Q: A tryptophan juts from one helix of the target, a DoxX family protein from the Terrabacteria group, amid mostly nonpolar neighbors. The binder is a helical minibinder of 94 residues.

Target: MKSHGLLVLRLVIGGIFAIHGYPKLFGGEGKGAALSETTRKAMGQHFVGAMDGGGIANVTGMMQSLEMPNPPTMAWLLALGEFAGGIALVLGWKTRPVALGLAFSQLVAIDKVHKQDGLVGGYEFNATLVGASVALAIAGPGKIAVD

Starting binder: SSKETEKKQIELIKKPAAMLQKATNIIVDNAPKYSKELLEIIVEFFTDLTKHSKALVEEAKKAGAPPEILEILKENLEDAEEALEKLKEELEKR

Modelled complex:
């Protein structure tokens, strides 16, 4: 029972992280607009906007505006870490350290980007991801894991 | 120094890049177990992934990315291209 619940949690959270990492790596001006109609419908307008505003150059600019150390390195780490980390969670590979790293990334996002918006309609999604990721880090990957 | 920053950047990138290669291999190795519908979704995903990875390599090259980073990106692109071909072959069996 607990192992099946962890599997479900891992698949959902891992998928969400991978989807959020994708525009950071592969996005850029015009790339949201170039998405197929099928993709736009399936992923939604916020994903289209993330693709248009994404890419390492834009993520680096965001890191600079947030006064993060070594913005280009942080941009690559965030983008690849979310994408690869999300996929690793889906597969159940290196679940505990990956979940901890992703939880930390969401705490940083709350602190640097979202907390001024308040909980409801602001950082509640990030807080949920923190809780879910910490749960995976403590409890492990559950069923059907590469680990 | 600029060289030390570049080395740190390359070392940080190597782990996620290796994770992506491993994930790709797992997906391809398990392709015979997927339903036709799931395999179609995965083929479409890898089609888009290879397209966007090709663009990423070109953009990184134009931006003057270090050769070591370009090589890592090219290797991941080649892995994705090979995976796409294998996944299409599996789909054709259905």

What kind of evidence is there?

A: Structures and outcomes are all computed, so every verdict on binding is a forecast from a modelled interface, not a measurement. Each trial mutates the parent, the best binder so far.

Q: The first trial is E59R. Glu59, on binder helix 2, forms a salt bridge with the target's Lys31. What happens?

A: By the model, the variant is less likely to bind, and it has no reliable pose. Arginine probably turns an attraction into a repulsion.

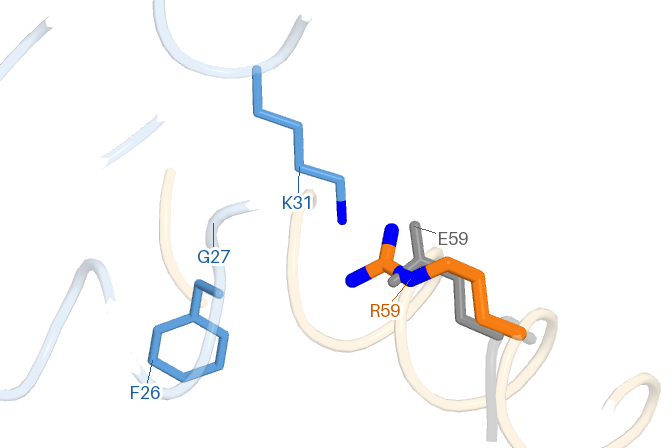
E59R overlaid on the parent's pose near target Phe26 and Lys31, with the old side chain gray, the new one orange and target residues blue. Each close-up shows one of several predicted models, with close polar atoms joined by dashes; a bond that most other predictions lack is treated as absent in the text.

Q: What about I13F with E59V? Ile13, on binder helix 1, rests against target Trp76 and Leu80, and Glu59 pairs with target Lys31.

A: Binding is less likely, the model says, and placement is uncertain. Valine cannot form the salt bridge and phenylalanine may fit poorly, so either could be responsible.

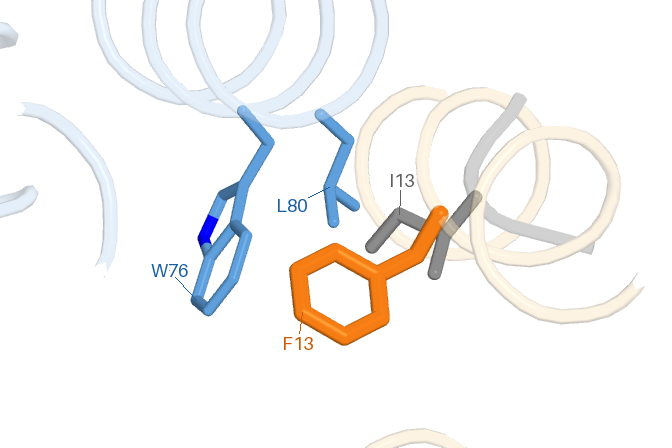
I13F overlaid on the parent's pose, beside target Trp76 and Leu80.

Q: L49E and L56I change two helix 2 leucines that touch the target's Phe26. The result?

A: The model makes this far less likely to bind, with no dependable pose. A charge beside an aromatic ring is plausibly costly, though isoleucine's branching could also disturb the helix.

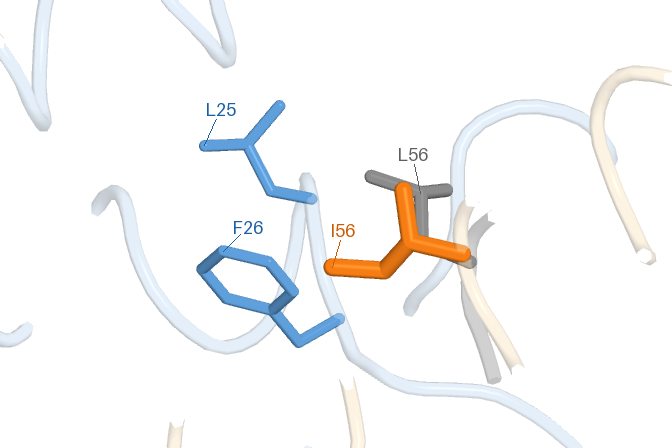
L56I overlaid on the parent's pose, near target Leu25 and Phe26.

Q: And I13M alone, at the contact with target Trp76 and Leu80?

A: It is less likely to bind, by the model, and its position is unresolved. Methionine is also nonpolar, which suggests that isoleucine's compact, branched shape matters.

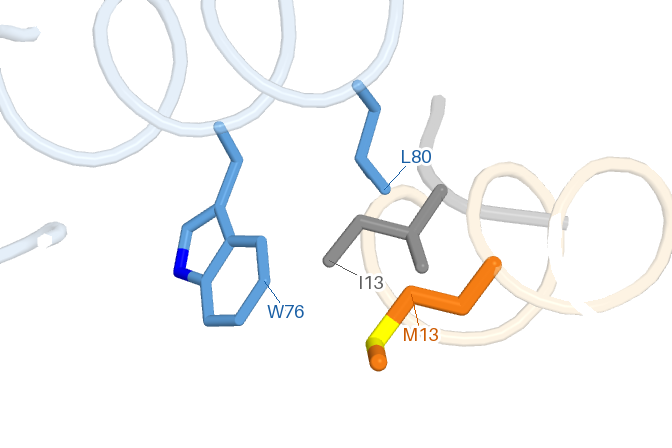
I13M beside target Trp76 and Leu80.

Q: Next are L12S and L73R. Binder Leu12 touches target Thr73, while binder Leu73, on helix 3, touches target Trp76.

A: Predicted binding becomes far less likely, and no trustworthy complex emerges. Both mutations put polar groups at nonpolar contacts, a likely cost.

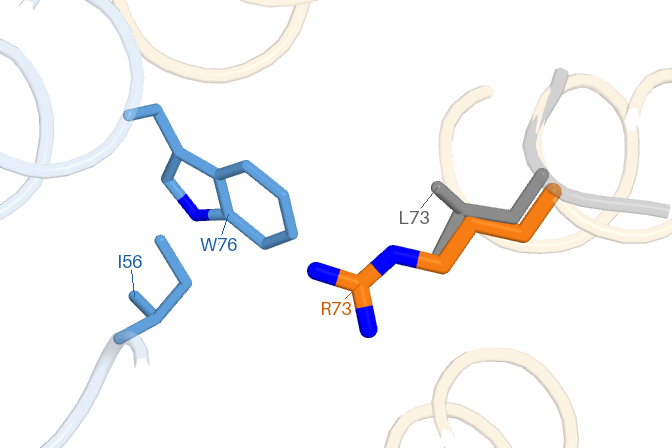
L73R overlaid on the parent's pose, near target Ile56 and Trp76.

Q: How do L20A and F45Y fare? Binder Leu20 lies against target Phe83 and Ala84, and binder Phe45 against target Tyr22.

A: The pair is far less likely to bind in the model, which cannot place it confidently. Alanine may leave a cavity, or tyrosine's hydroxyl may lack a partner.

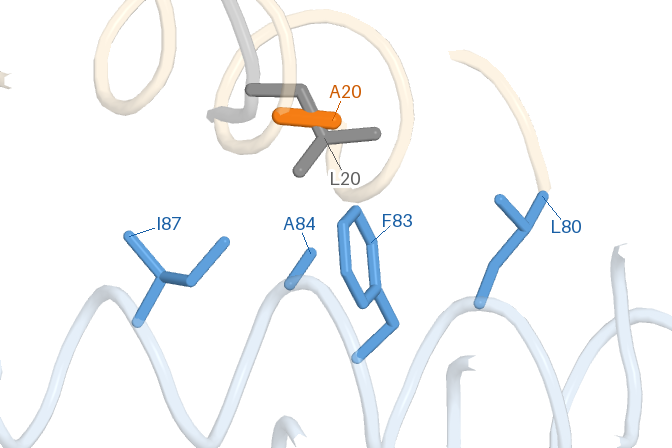
L20A among target Leu80, Phe83, Ala84 and Ile87.

Q: A63M alters a helix 2 alanine with no consistent target contact. What follows?

A: This design is more likely to bind, by the model, and becomes the parent. Met63 reaches target Ile56, apparently extending the nonpolar interface. Far away, binder Ser2 gains hydrogen bonds to target Asn70, and binder Thr5 meets target Pro69.

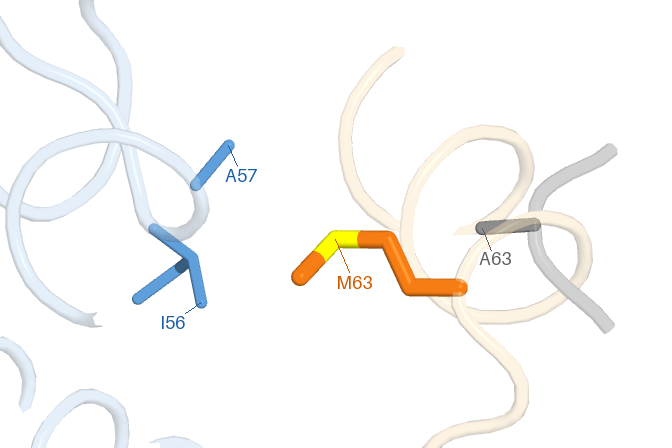
A63M beside target Ile56 and Ala57.

Q: Now K22R with I69V. Binder Lys22 leans on target Trp93, and Ile69, on binder helix 3, on target Trp76.

A: The model rates it less likely to bind. Arg22 still touches Trp93, but Val69 loses steady contact, perhaps because it is one carbon smaller. The binder's Ser2 and Thr5 contacts also disappear.

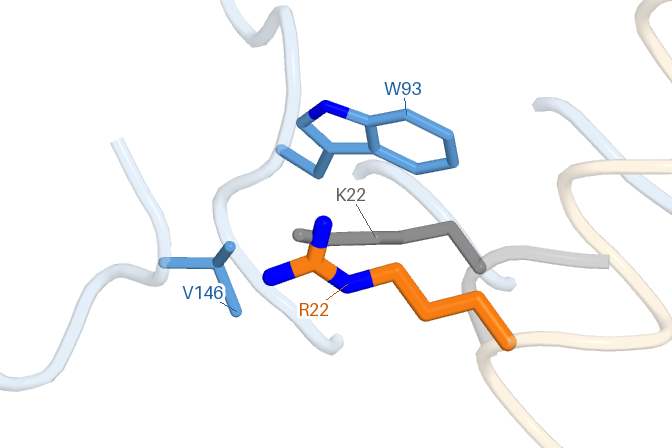
K22R near target Trp93 and Val146.

Q: What of I13M with A65P? Binder Ile13 now touches target Trp76 and Leu77, and Ala65, in a binder loop, also touches Trp76.

A: Binding is far less likely, by the model, with no settled pose. I13M was already unfavorable alone, and proline may further distort the loop.

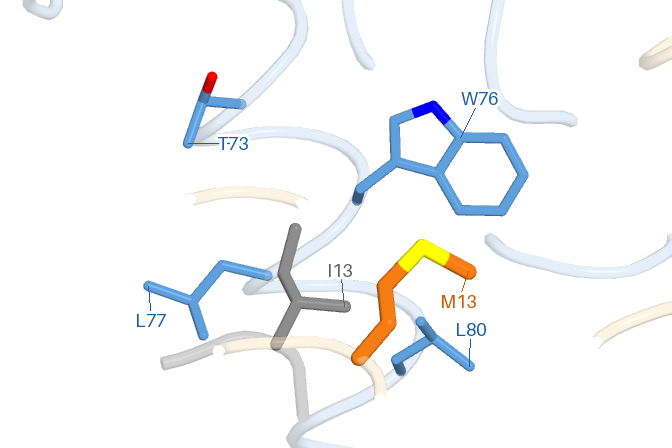
I13M among target Thr73, Trp76, Leu77 and Leu80.

Q: And A18N with I69V? Binder Ala18 only grazes target Trp93, while Ile69 contacts target Trp76.

A: This comes out less likely to bind in the model. Neither new residue holds a target contact, and the binder's Ser2 and Thr5 let go again. Suspicion falls on the repeated I69V, though it is never tested alone.

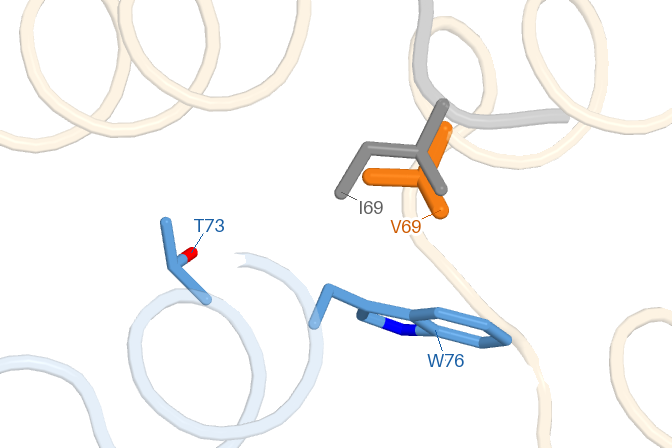
I69V near target Thr73 and Trp76.

Q: Consider A23N with H52F. Binder Ala23 brushes target Ile87 and Leu91. Binder His52 hydrogen-bonds to target Tyr22 and touches target Phe26.

A: By the model, this is far more likely to bind, and both mutations carry forward. Asn23 hydrogen-bonds to the backbone of target Ala84 and meets Ile87, Ala88 and Leu91. Phe52 gives up the hydrogen bond but nestles among target Tyr22, Phe26, Lys31, Ala34, Leu35 and Met51. Both seem to fill underused space, so the credit cannot be divided. Binder Gln9 also engages target Asn70 and Thr73, while the Ser2 and Thr5 contacts lapse.

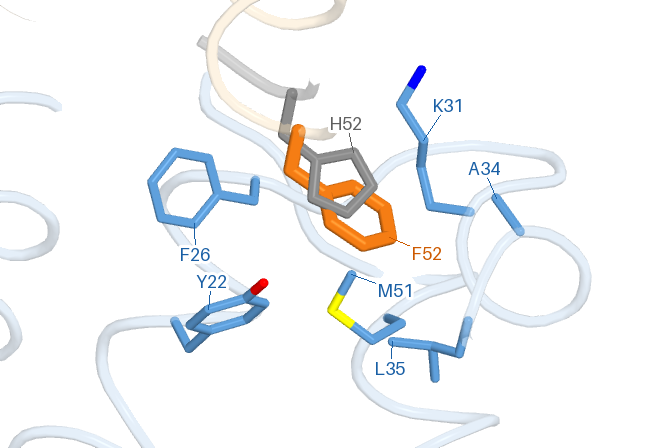
H52F among target Tyr22, Phe26, Lys31, Ala34, Leu35 and Met51.

Q: What do P16N and L49P do? Binder Pro16 sits on target Leu77 and Leu80, and binder Leu49 on target Phe26 and Phe83.

A: They leave the design far less likely to bind, by the model, and without a convincing pose. Proline probably disrupts helix 2, and asparagine is a poor match for leucines.

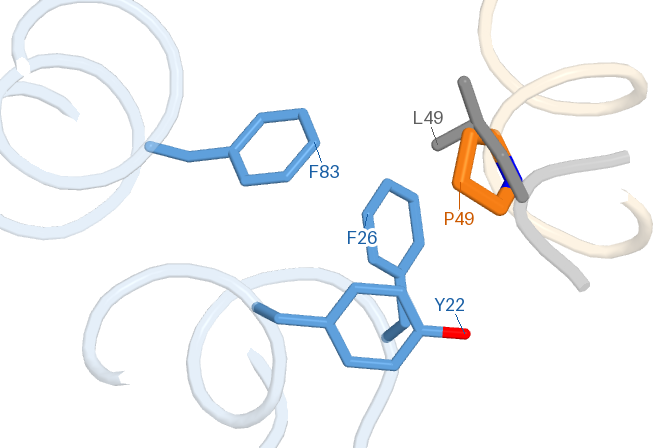
L49P near target Tyr22, Phe26 and Phe83.

Q: Then I13E with K51G. Binder Ile13 contacts target Trp76, and binder Lys51 hydrogen-bonds to the backbone of target Ala34.

A: The model finds binding far less likely and the docking unclear. Glutamate brings charge to a nonpolar patch, while glycine removes the lysine side chain and may loosen the helix.

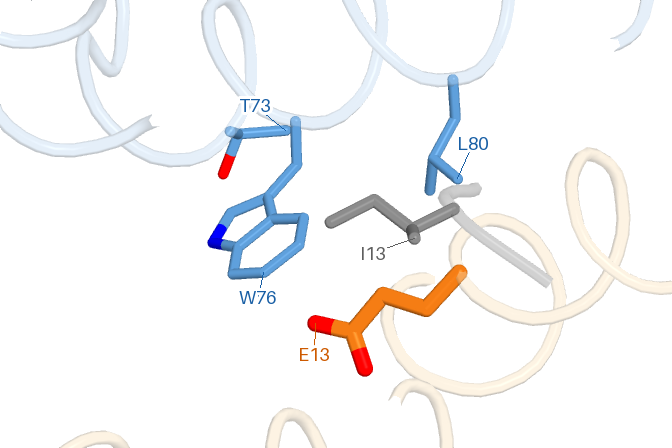
I13E overlaid on the parent's pose, near target Thr73, Trp76 and Leu80.

Q: How about I26L with K51S? Binder Ile26 fits against target Leu91, Trp93 and Val146, and Lys51 reaches target Ala34.

A: This variant is far less likely to bind, by the model, and has no firm placement. Serine may be too short to reach Ala34, or leucine may be the wrong shape.

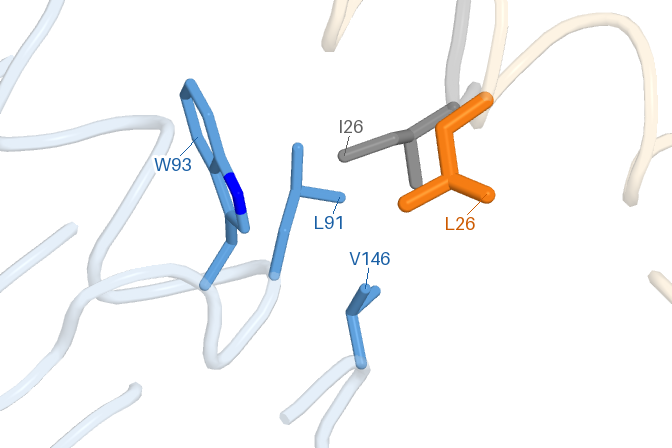
I26L overlaid on the parent's pose, near target Leu91, Trp93 and Val146.

Q: And I13F with L49R? Binder Ile13 touches target Trp76, and Leu49 spans target Phe26 and Phe83.

A: In the model, it is far less likely to bind. Phe13 touches target Trp76 and Leu80, but Arg49 keeps only Phe26. Binder Glu44 and Asp48 gain hydrogen bonds to target Ser36, while Gln9 loses its contacts. The new bonds apparently cannot offset a charge among aromatic rings or a poorer fit at position 13.

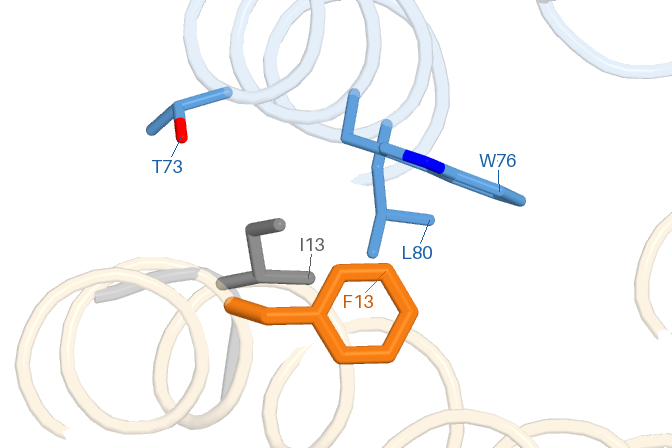
I13F near target Thr73, Trp76 and Leu80.

Q: What about L12M with P16A? Binder Leu12 hardly reaches target Leu77, and Pro16 touches target Leu77 and Leu80.

A: The design is more likely to bind, by the model, and both mutations are kept. Met12 settles against Leu77, and Ala16 retains Leu80. The binder's Ser2 and Thr5 contacts return as those of Gln9 weaken. Methionine's reach may help, as may a more regular helix without proline.

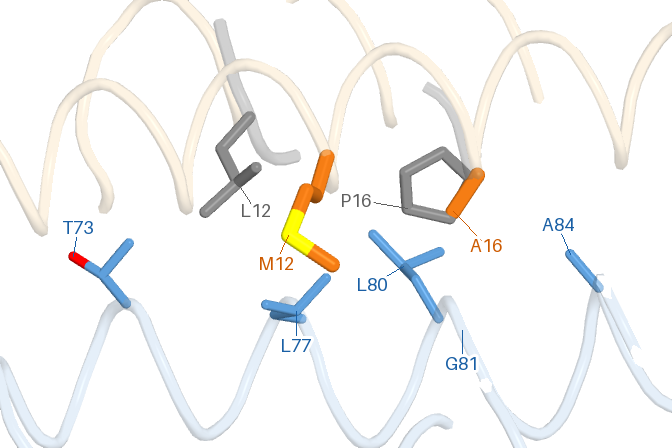
P16A and L12M near target Thr73, Leu77, Leu80 and Ala84.

Q: Which design is best overall?

A: That one, carrying L12M, P16A, A23N, H52F and A63M. The model gives it a confident interface and rates it far more likely to bind than the starting design.

Final binder: SSKETEKKQIEMIKKAAAMLQKNTNIIVDNAPKYSKELLEIIVEFFTDLTKFSKALVEEAKKMGAPPEILEILKENLEDAEEALEKLKEELEKR

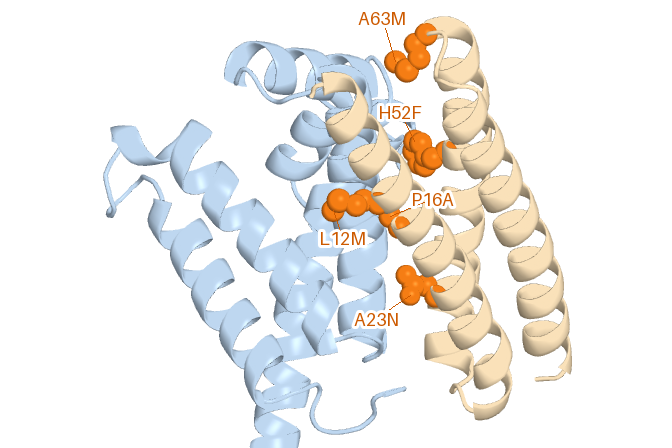
The final complex, with the target pale blue, the binder pale orange and side chains that differ from the start as orange spheres.

Q: What does this target want from a binder?

A: The predictions favor a broad, closely fitted nonpolar face. On binder helix 1, that means Met12, Ile13, Ala16 and Leu20 along the target helix running from Trp76 to Ala84, and Ile26 near target Trp93. Binder Leu49, Phe52 and Leu56 surround target Phe26, Met63 reaches target Ile56, and Ala65, Ile69 and Leu73 cover target Trp76.

Polar side chains appear to suit places with a partner: binder Asn23 and Lys51 at the target backbone, and Glu59, which initially pairs with target Lys31. The predictions disfavor reversing that charge or replacing Ile13. With less certainty, since those mutations come in pairs, they also disfavor charges on the nonpolar face, shorter side chains at binder positions 20, 51 and 69, and new prolines at the interface.